# Side-chain recognition between a minibinder and Rhodococcus aldoketomutase

The target was aldoketomutase from Rhodococcus.

Target sequence: MSASPDDSRSPALRAPEIALTALRVFDLARSVAFYVDGCGLFRVHDISTDTFDAIIVGQRNGAGGGVELIRERDPAAAIEPGSGFAKLVMSVDDVEGTTTASVECGGTVVMAPRALEHLGGLVLSTVRDPDGYIVEFVQRASS

Starting minibinder: MSEKYRAEYFKKKKDRVTVFVYSEDGSEAVFVVRRKNGKITVKGYDPKIPNAEEIVEKAKKML

The predicted pose of the binder on its target:
Amino acid sequence: MSASPDDSRSPALRAPEIALTALRVFDLARSVAFYVDGCGLFRVHDISTDTFDAIIVGQRNGAGGGVELIRERDPAAAIEPGSGFAKLVMSVDDVEGTTTASVECGGTVVMAPRALEHLGGLVLSTVRDPDGYIVEFVQRASS
Amino acid sequence: MSEKYRAEYFKKKKDRVTVFVYSEDGSEAVFVVRRKNGKITVKGYDPKIPNAEEIVEKAKKML
Repeated sequence: MSASPDDSRSPALRAPEIALTALRVFDLARSVAFYVDGCGLFRVHDISTDTFDAIIVGQRNGAGGGVELIRERDPAAAIEPGSGFAKLVMSVDDVEGTTTASVECGGTVVMAPRALEHLGGLVLSTVRDPDGYIVEFVQRASS
Repeated sequence: MSEKYRAEYFKKKKDRVTVFVYSEDGSEAVFVVRRKNGKITVKGYDPKIPNAEEIVEKAKKML
């Protein structure tokens, strides 16, 4: 039995990609400042509809996963972060500097920068964003 | 008093001191003390951190 013709097969289903994590926020400008000026993400796309405004932040080229920041127009919409959504994790070049910038831009620290021995000395920190969502900064592997 | 903390002060810029605070009870903070336009601001301040005011005052003196 031959594996031919693998190259000529109909397109197989690709594994799905997680495109965005969406977060409800109380104040779009405040959240954008945190994720852009604090964390170093880029404002990629703006969305406006009758029921909400949103801003997508992510990589400069728009590739990979991003965060969609949503401000719903209905003031009765509750923001309940809950215990089930643990955190966002971002790989960054400078955990110390990113933590400092995020705090200047409205973040509060949960775990200050440190190297964790049980993770092979991986440097990380954890902050809460302006709405209470946990964001973890992890030292990017060698460039 | 056996409640202890460790604070690490970093002045990487003339107008800013960043303080990493690690307390024995597991609470942690990052205080950012900055001078801008003649005013001193403190971001990340958490009064529940043991000795928080003392830590901030030391950071201000380093500016």

All structures and outcomes were computed rather than measured, with each effect judged by comparing the interfaces that a model predicted.

## 1. Arg6 to Val

Mutating binder Arg6 to Val gave a predicted gain. Neither side chain, on the first strand, made steady contact with the target. Elsewhere, however, binder Lys11 gained a salt bridge to target Glu96, and binder Thr18 a hydrogen bond to target Thr100. Valine favors β-structure and may have helped indirectly by settling the strand. This variant became the template, the design on which further mutations were made.

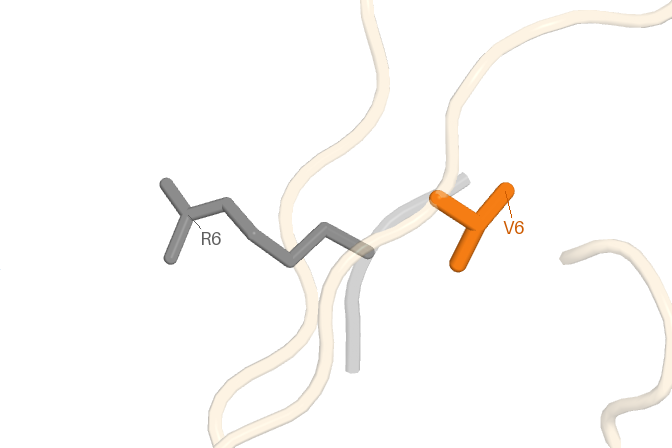
Arg6 to Val, with no target residue near enough to draw; close-ups show the old side chain in gray, the new one in orange and target residues in blue. Dashes in these pictures mark polar contacts in a single prediction; the description keeps to bonds found in a majority of the models.

## 2. Phe20 to Met

With Phe20 mutated to Met, the binder came out far behind the template in the prediction. On the second strand, the phenyl ring had rested against target Glu96 and Pro113, spanning a helix and a loop. The model could not place the variant with confidence, which suggested that a flexible chain was a poor substitute for a broad, rigid ring. Phe20 was kept.

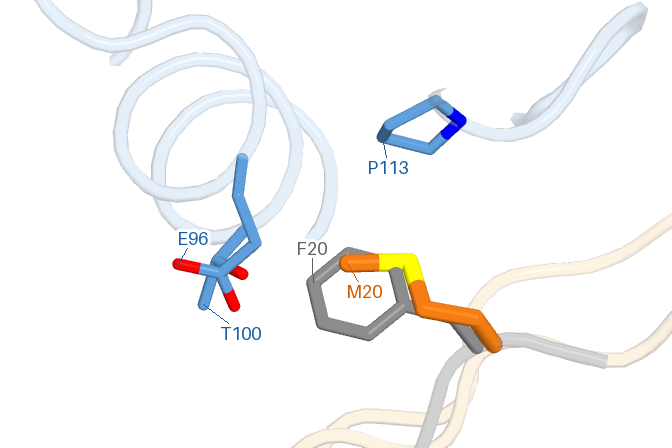
Phe20 to Met, with target Glu96, Thr100 and Pro113.

## 3. Phe20 to Ile

Changing binder Phe20 to Ile brought a large predicted loss. Again no reliable arrangement on the target emerged, and the template stood. Isoleucine is hydrophobic and well suited to strands, so those properties alone seemed insufficient to replace an aromatic face against target Glu96 and Pro113.

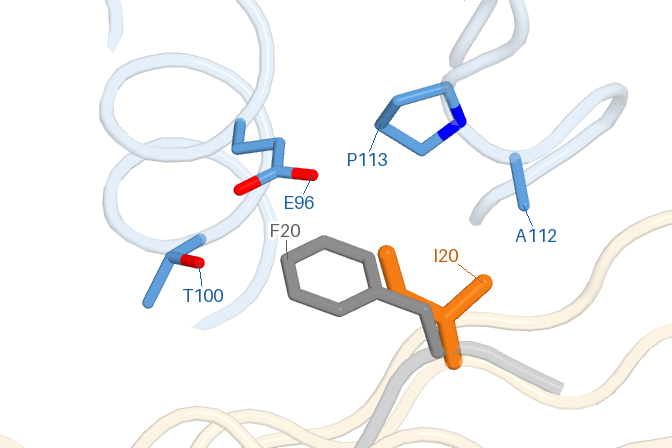
Phe20 to Ile, laid onto the earlier design's pose, with target Glu96, Thr100, Ala112 and Pro113.

## 4. Gly44 to Met

The mutation of Gly44 to Met made the binder much less likely to bind, by the model. This loop glycine had only grazed target Val103, and the variant had no dependable placement. A long side chain may have crowded the interface, or the loop may have needed backbone angles that glycine adopts most easily. The mutation was dropped.

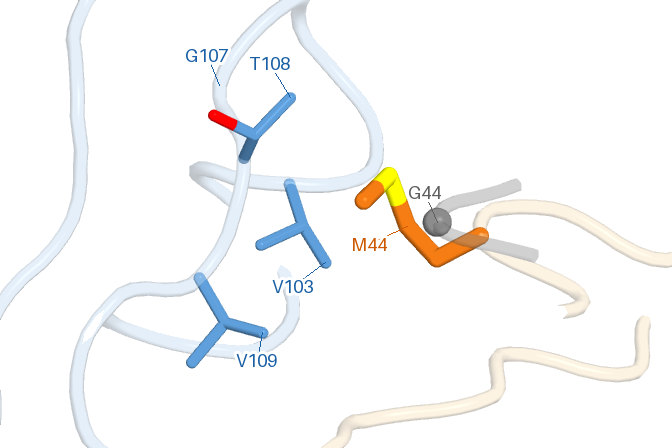
Gly44 to Met, with target Val103, Gly107, Thr108 and Val109.

## 5. Glu28 to Ser

The variant carrying Glu28 to Ser came out ahead in the prediction. On the binder's third strand, glutamate had lain against target Met111 and Ala112, hydrogen-bonded to the Ala112 backbone and paired with target Arg114. Serine kept only the packing and hydrogen bond with Ala112. The salt bridge thus appeared dispensable, and a short side chain may have fitted this target loop at less cost in flexibility. Ser28 entered the template.

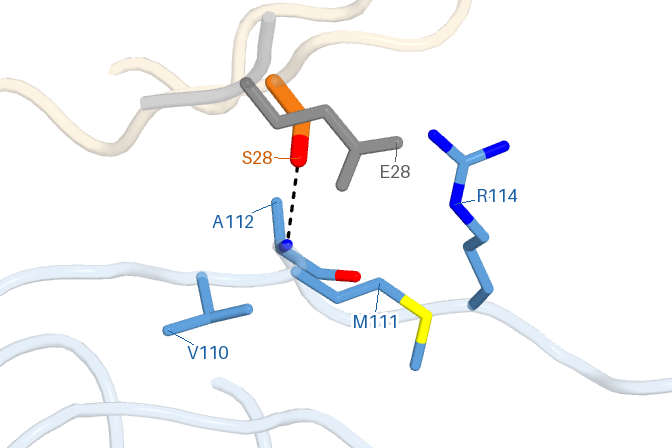
Glu28 to Ser, with target Val110, Met111, Ala112 and Arg114.

## 6. Asn37 to Asp

Mutating binder Asn37 to Asp left the prediction essentially unchanged. This loop position had no lasting contact with the target in either form, so the added charge presumably found no partner there. The template retained Asn37.

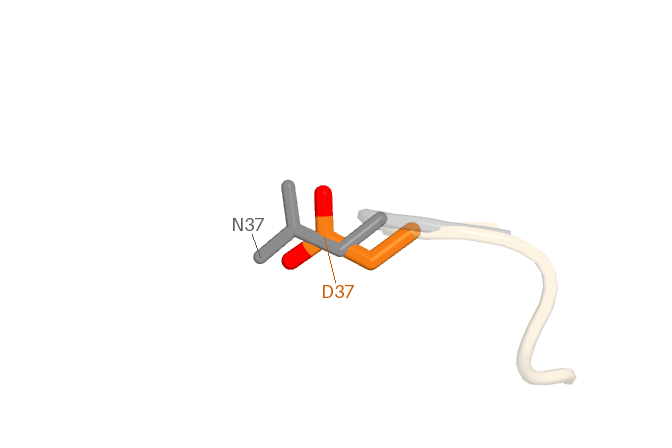
Asn37 to Asp, with no target residue close enough to be drawn.

## 7. Ala7 to Arg and Ser28 to Glu

Together, Ala7 to Arg and Ser28 to Glu came out about level with the template in the prediction. Binder position 7 stayed out of steady contact, while Glu28 recovered its packing against target Met111 and its salt bridge to target Arg114. Since serine had earlier outperformed glutamate, Arg7 may have offset a cost, but the contacts did not show how. Neither mutation was carried forward.

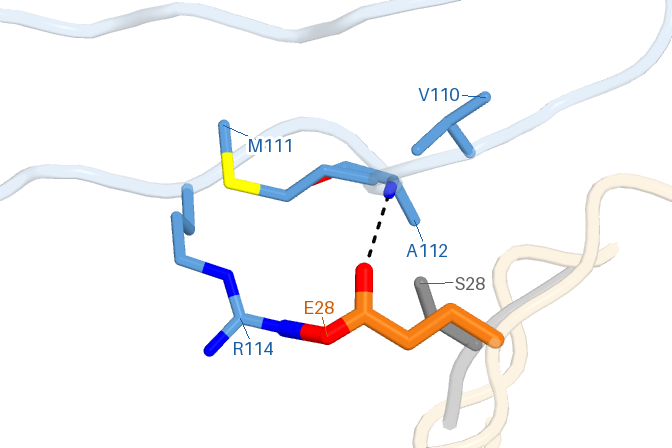
Ser28 to Glu, with target Val110, Met111, Ala112 and Arg114.

## 8. Phe20 to Ile and Val32 to Arg

A large predicted loss followed the pairing of Phe20 to Ile with Val32 to Arg. Binder Val32, on the third strand, had sat against Thr100, Val103 and Glu104 of the target helix. The variant could not be positioned reliably and was discarded. Because Ile20 had caused a similar loss alone, the result showed only that Arg32 did not rescue it.

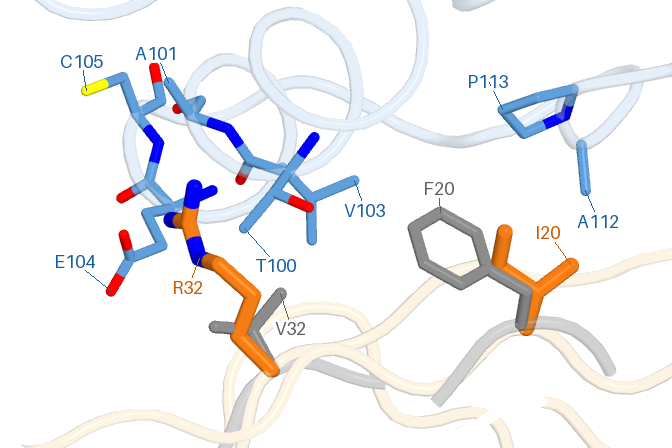
Val32 to Arg and Phe20 to Ile, laid onto the earlier design's pose, with target residues including Thr100, Val103, Glu104 and Pro113.

## 9. Tyr9 to Arg and Asp15 to Asn

With Tyr9 mutated to Arg and Asp15 to Asn, the binder was more likely to bind, by the model. Tyrosine on the first strand had merely brushed target Glu96, whereas arginine formed a salt bridge with it. Binder position 15, in a loop, made no steady contact before or after. The new charge pair was the likelier cause, although this variant did not separate the mutations. Both joined the template.

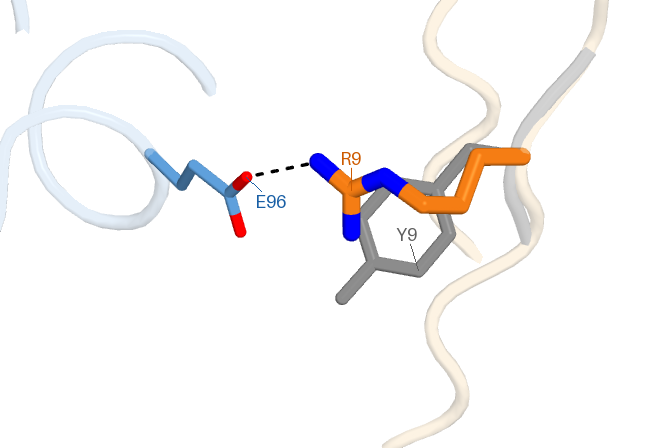
Tyr9 to Arg, with target Glu96.

## 10. Thr18 to Ala and Lys43 to Tyr

Combining Thr18 to Ala with Lys43 to Tyr produced a predicted gain. On the binder's second strand, alanine gave up the hydrogen bond to target Thr100 and scarcely reached that residue. On the fourth strand, lysine had touched target Glu104 and hydrogen-bonded to its backbone, while tyrosine lay against both Val103 and Glu104. Broader coverage of the helix by a ring may have outweighed the lost hydrogen bonds, though neither mutation was tested alone. Both were carried forward.

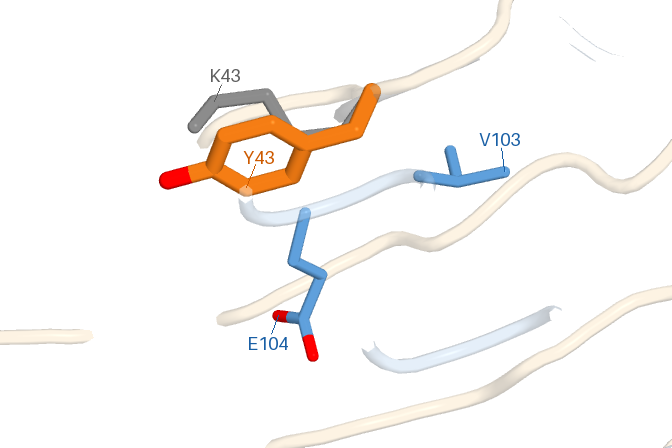
Lys43 to Tyr, with target Val103 and Glu104.

## 11. Arg9 to Gln and Lys11 to Ile

The variant with Arg9 to Gln and Lys11 to Ile fell far behind in the prediction. Each of these basic binder residues had formed a salt bridge with target Glu96. Glutamine hardly reached it, and isoleucine had no steady target contact. Binder Ala18 settled against target Thr100, but that apparently could not make up for the missing positive charge. The template was unchanged.

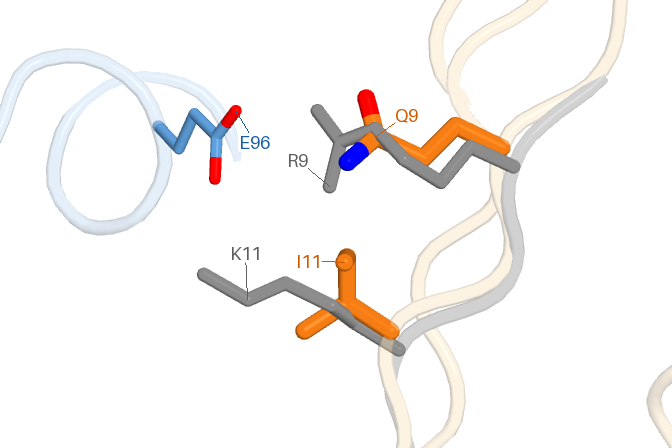
Arg9 to Gln and Lys11 to Ile, with target Glu96.

## 12. Ser28 to Pro and Tyr43 to Lys

Mutating Ser28 to Pro and Tyr43 to Lys left the binder far less likely to bind, by the model. Proline, which cannot donate a hydrogen bond, touched target Met111 and Ala112 but lost the bond to the Ala112 backbone. Lysine kept contact with target Glu104 but not Val103.

Binder Tyr22 also parted from target Arg114, and binder Val30 from target Ala112, although binder Ala18 gained contact with target Thr100. The pattern suggested a disturbed fit along the target loop, but either mutation could have contributed. Neither was kept.

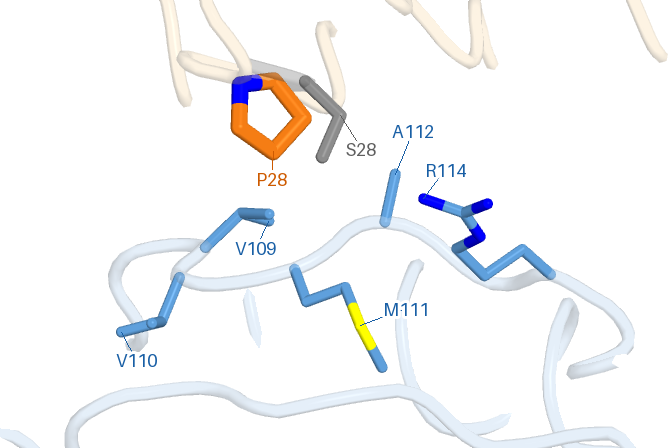
Ser28 to Pro, with target Val109, Val110, Met111, Ala112 and Arg114.

## 13. Arg9 to Val

On its own, Arg9 to Val caused a large predicted loss. Valine made no steady target contact, and target Glu96 lost its salt bridge with binder Lys11 as well as that with Arg9. New packing, of binder Phe10 against target Glu96 and Gly97 and of binder Arg16 against target Glu104, did not compensate. The first strand may have shifted, which would explain how one mutation undid its neighbor's charge pairing too. Arg9 stayed in the template.

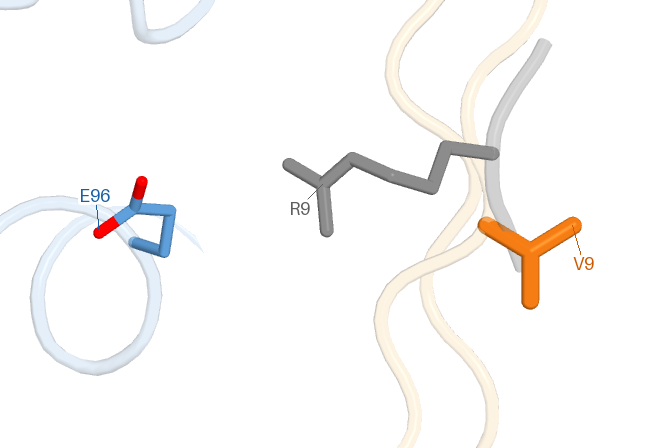
Arg9 to Val, with target Glu96.

## 14. Ala29 to Ser

Changing binder Ala29 to Ser made no appreciable difference to the prediction. Both residues, on the third strand, only skimmed target Val109 and Ala112, and the added hydroxyl gained no hydrogen bond to the target. The template kept alanine.

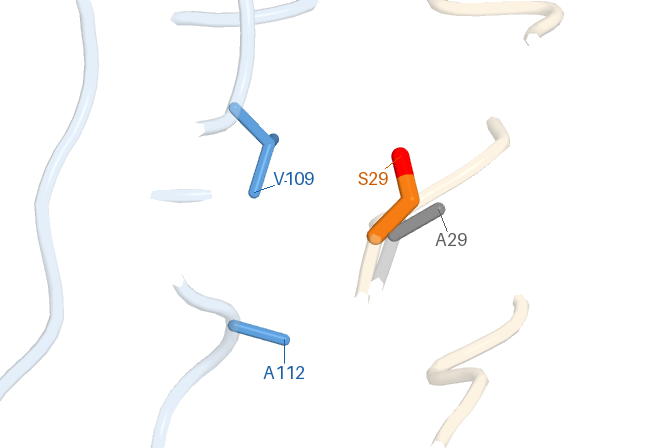
Ala29 to Ser, with target Val109 and Ala112.

## 15. Arg9 to Glu and Val32 to Asn

The binder bearing Arg9 to Glu and Val32 to Asn came out far behind in the prediction. The model found no convincing placement, so only the old contacts offered clues. Glutamate would have brought a like charge toward target Glu96, and asparagine a polar amide to the patch around target Val103. Either could have been harmful, and both were set aside.

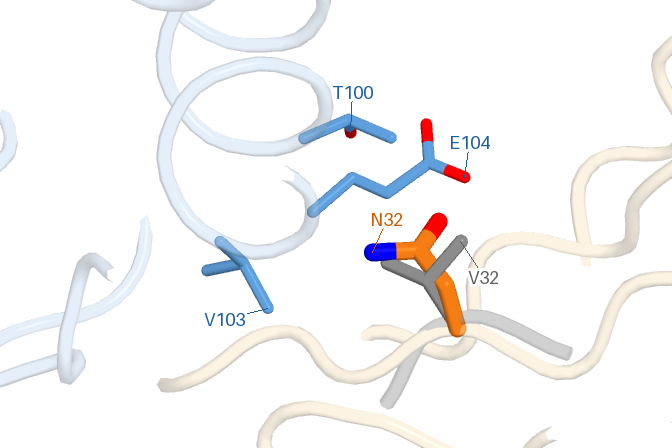
Val32 to Asn, laid onto the earlier design's pose, with target Thr100, Val103 and Glu104.

## 16. Ser28 to Val

Mutation of binder Ser28 to Val led to a large predicted loss. Valine leaned on target Met111 but gave up the packing and hydrogen bond with target Ala112, and binder Tyr22 again lost touch with target Arg114. Serine and glutamate had both supported that hydrogen bond, whereas proline and valine had not, so it appeared to matter more than nonpolar contact with Met111. Serine was retained.

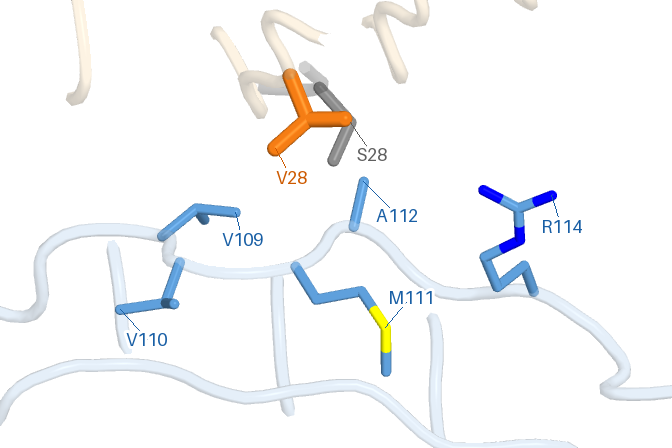
Ser28 to Val, with target Val109, Val110, Met111, Ala112 and Arg114.

## The resulting design and what the target favored

The best design was variant 10, which came out far ahead of the starting binder in the prediction and had a confidently modelled interface. It carried Arg6 to Val, Tyr9 to Arg, Asp15 to Asn, Thr18 to Ala, Glu28 to Ser and Lys43 to Tyr.

Final sequence: MSEKYVAERFKKKKNRVAVFVYSEDGSSAVFVVRRKNGKITVYGYDPKIPNAEEIVEKAKKML

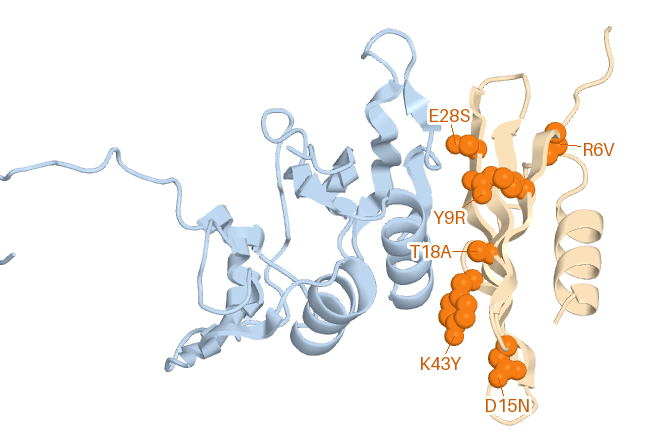
The whole final complex, with the target in pale blue, the binder in pale orange and the side chains that differ from the start as orange spheres.

Along the target helix, the predictions favored positive charges flanking a nonpolar center. Binder Arg9 and Lys11 paired with target Glu96, and binder Arg34, which was never varied, with target Glu104. Between these charges, the binder's compact Val32 and aromatic Tyr43 covered the surface around target Val103.

Toward the target loop, they favored an aromatic ring at binder position 20, spanning target Glu96 and Pro113, and a small polar residue at binder position 28 that preserved the hydrogen bond to the target's Ala112 backbone. Binder Tyr22, bonded to the backbone of target Pro113, and binder Val30, against target Val109 and Ala112, completed this surface, although no alternatives to them were tried.

The predictions argued against replacing binder Phe20 with an aliphatic residue, removing the basic side chains facing target Glu96, placing a nonpolar residue at binder position 28, or adding bulk at binder Gly44.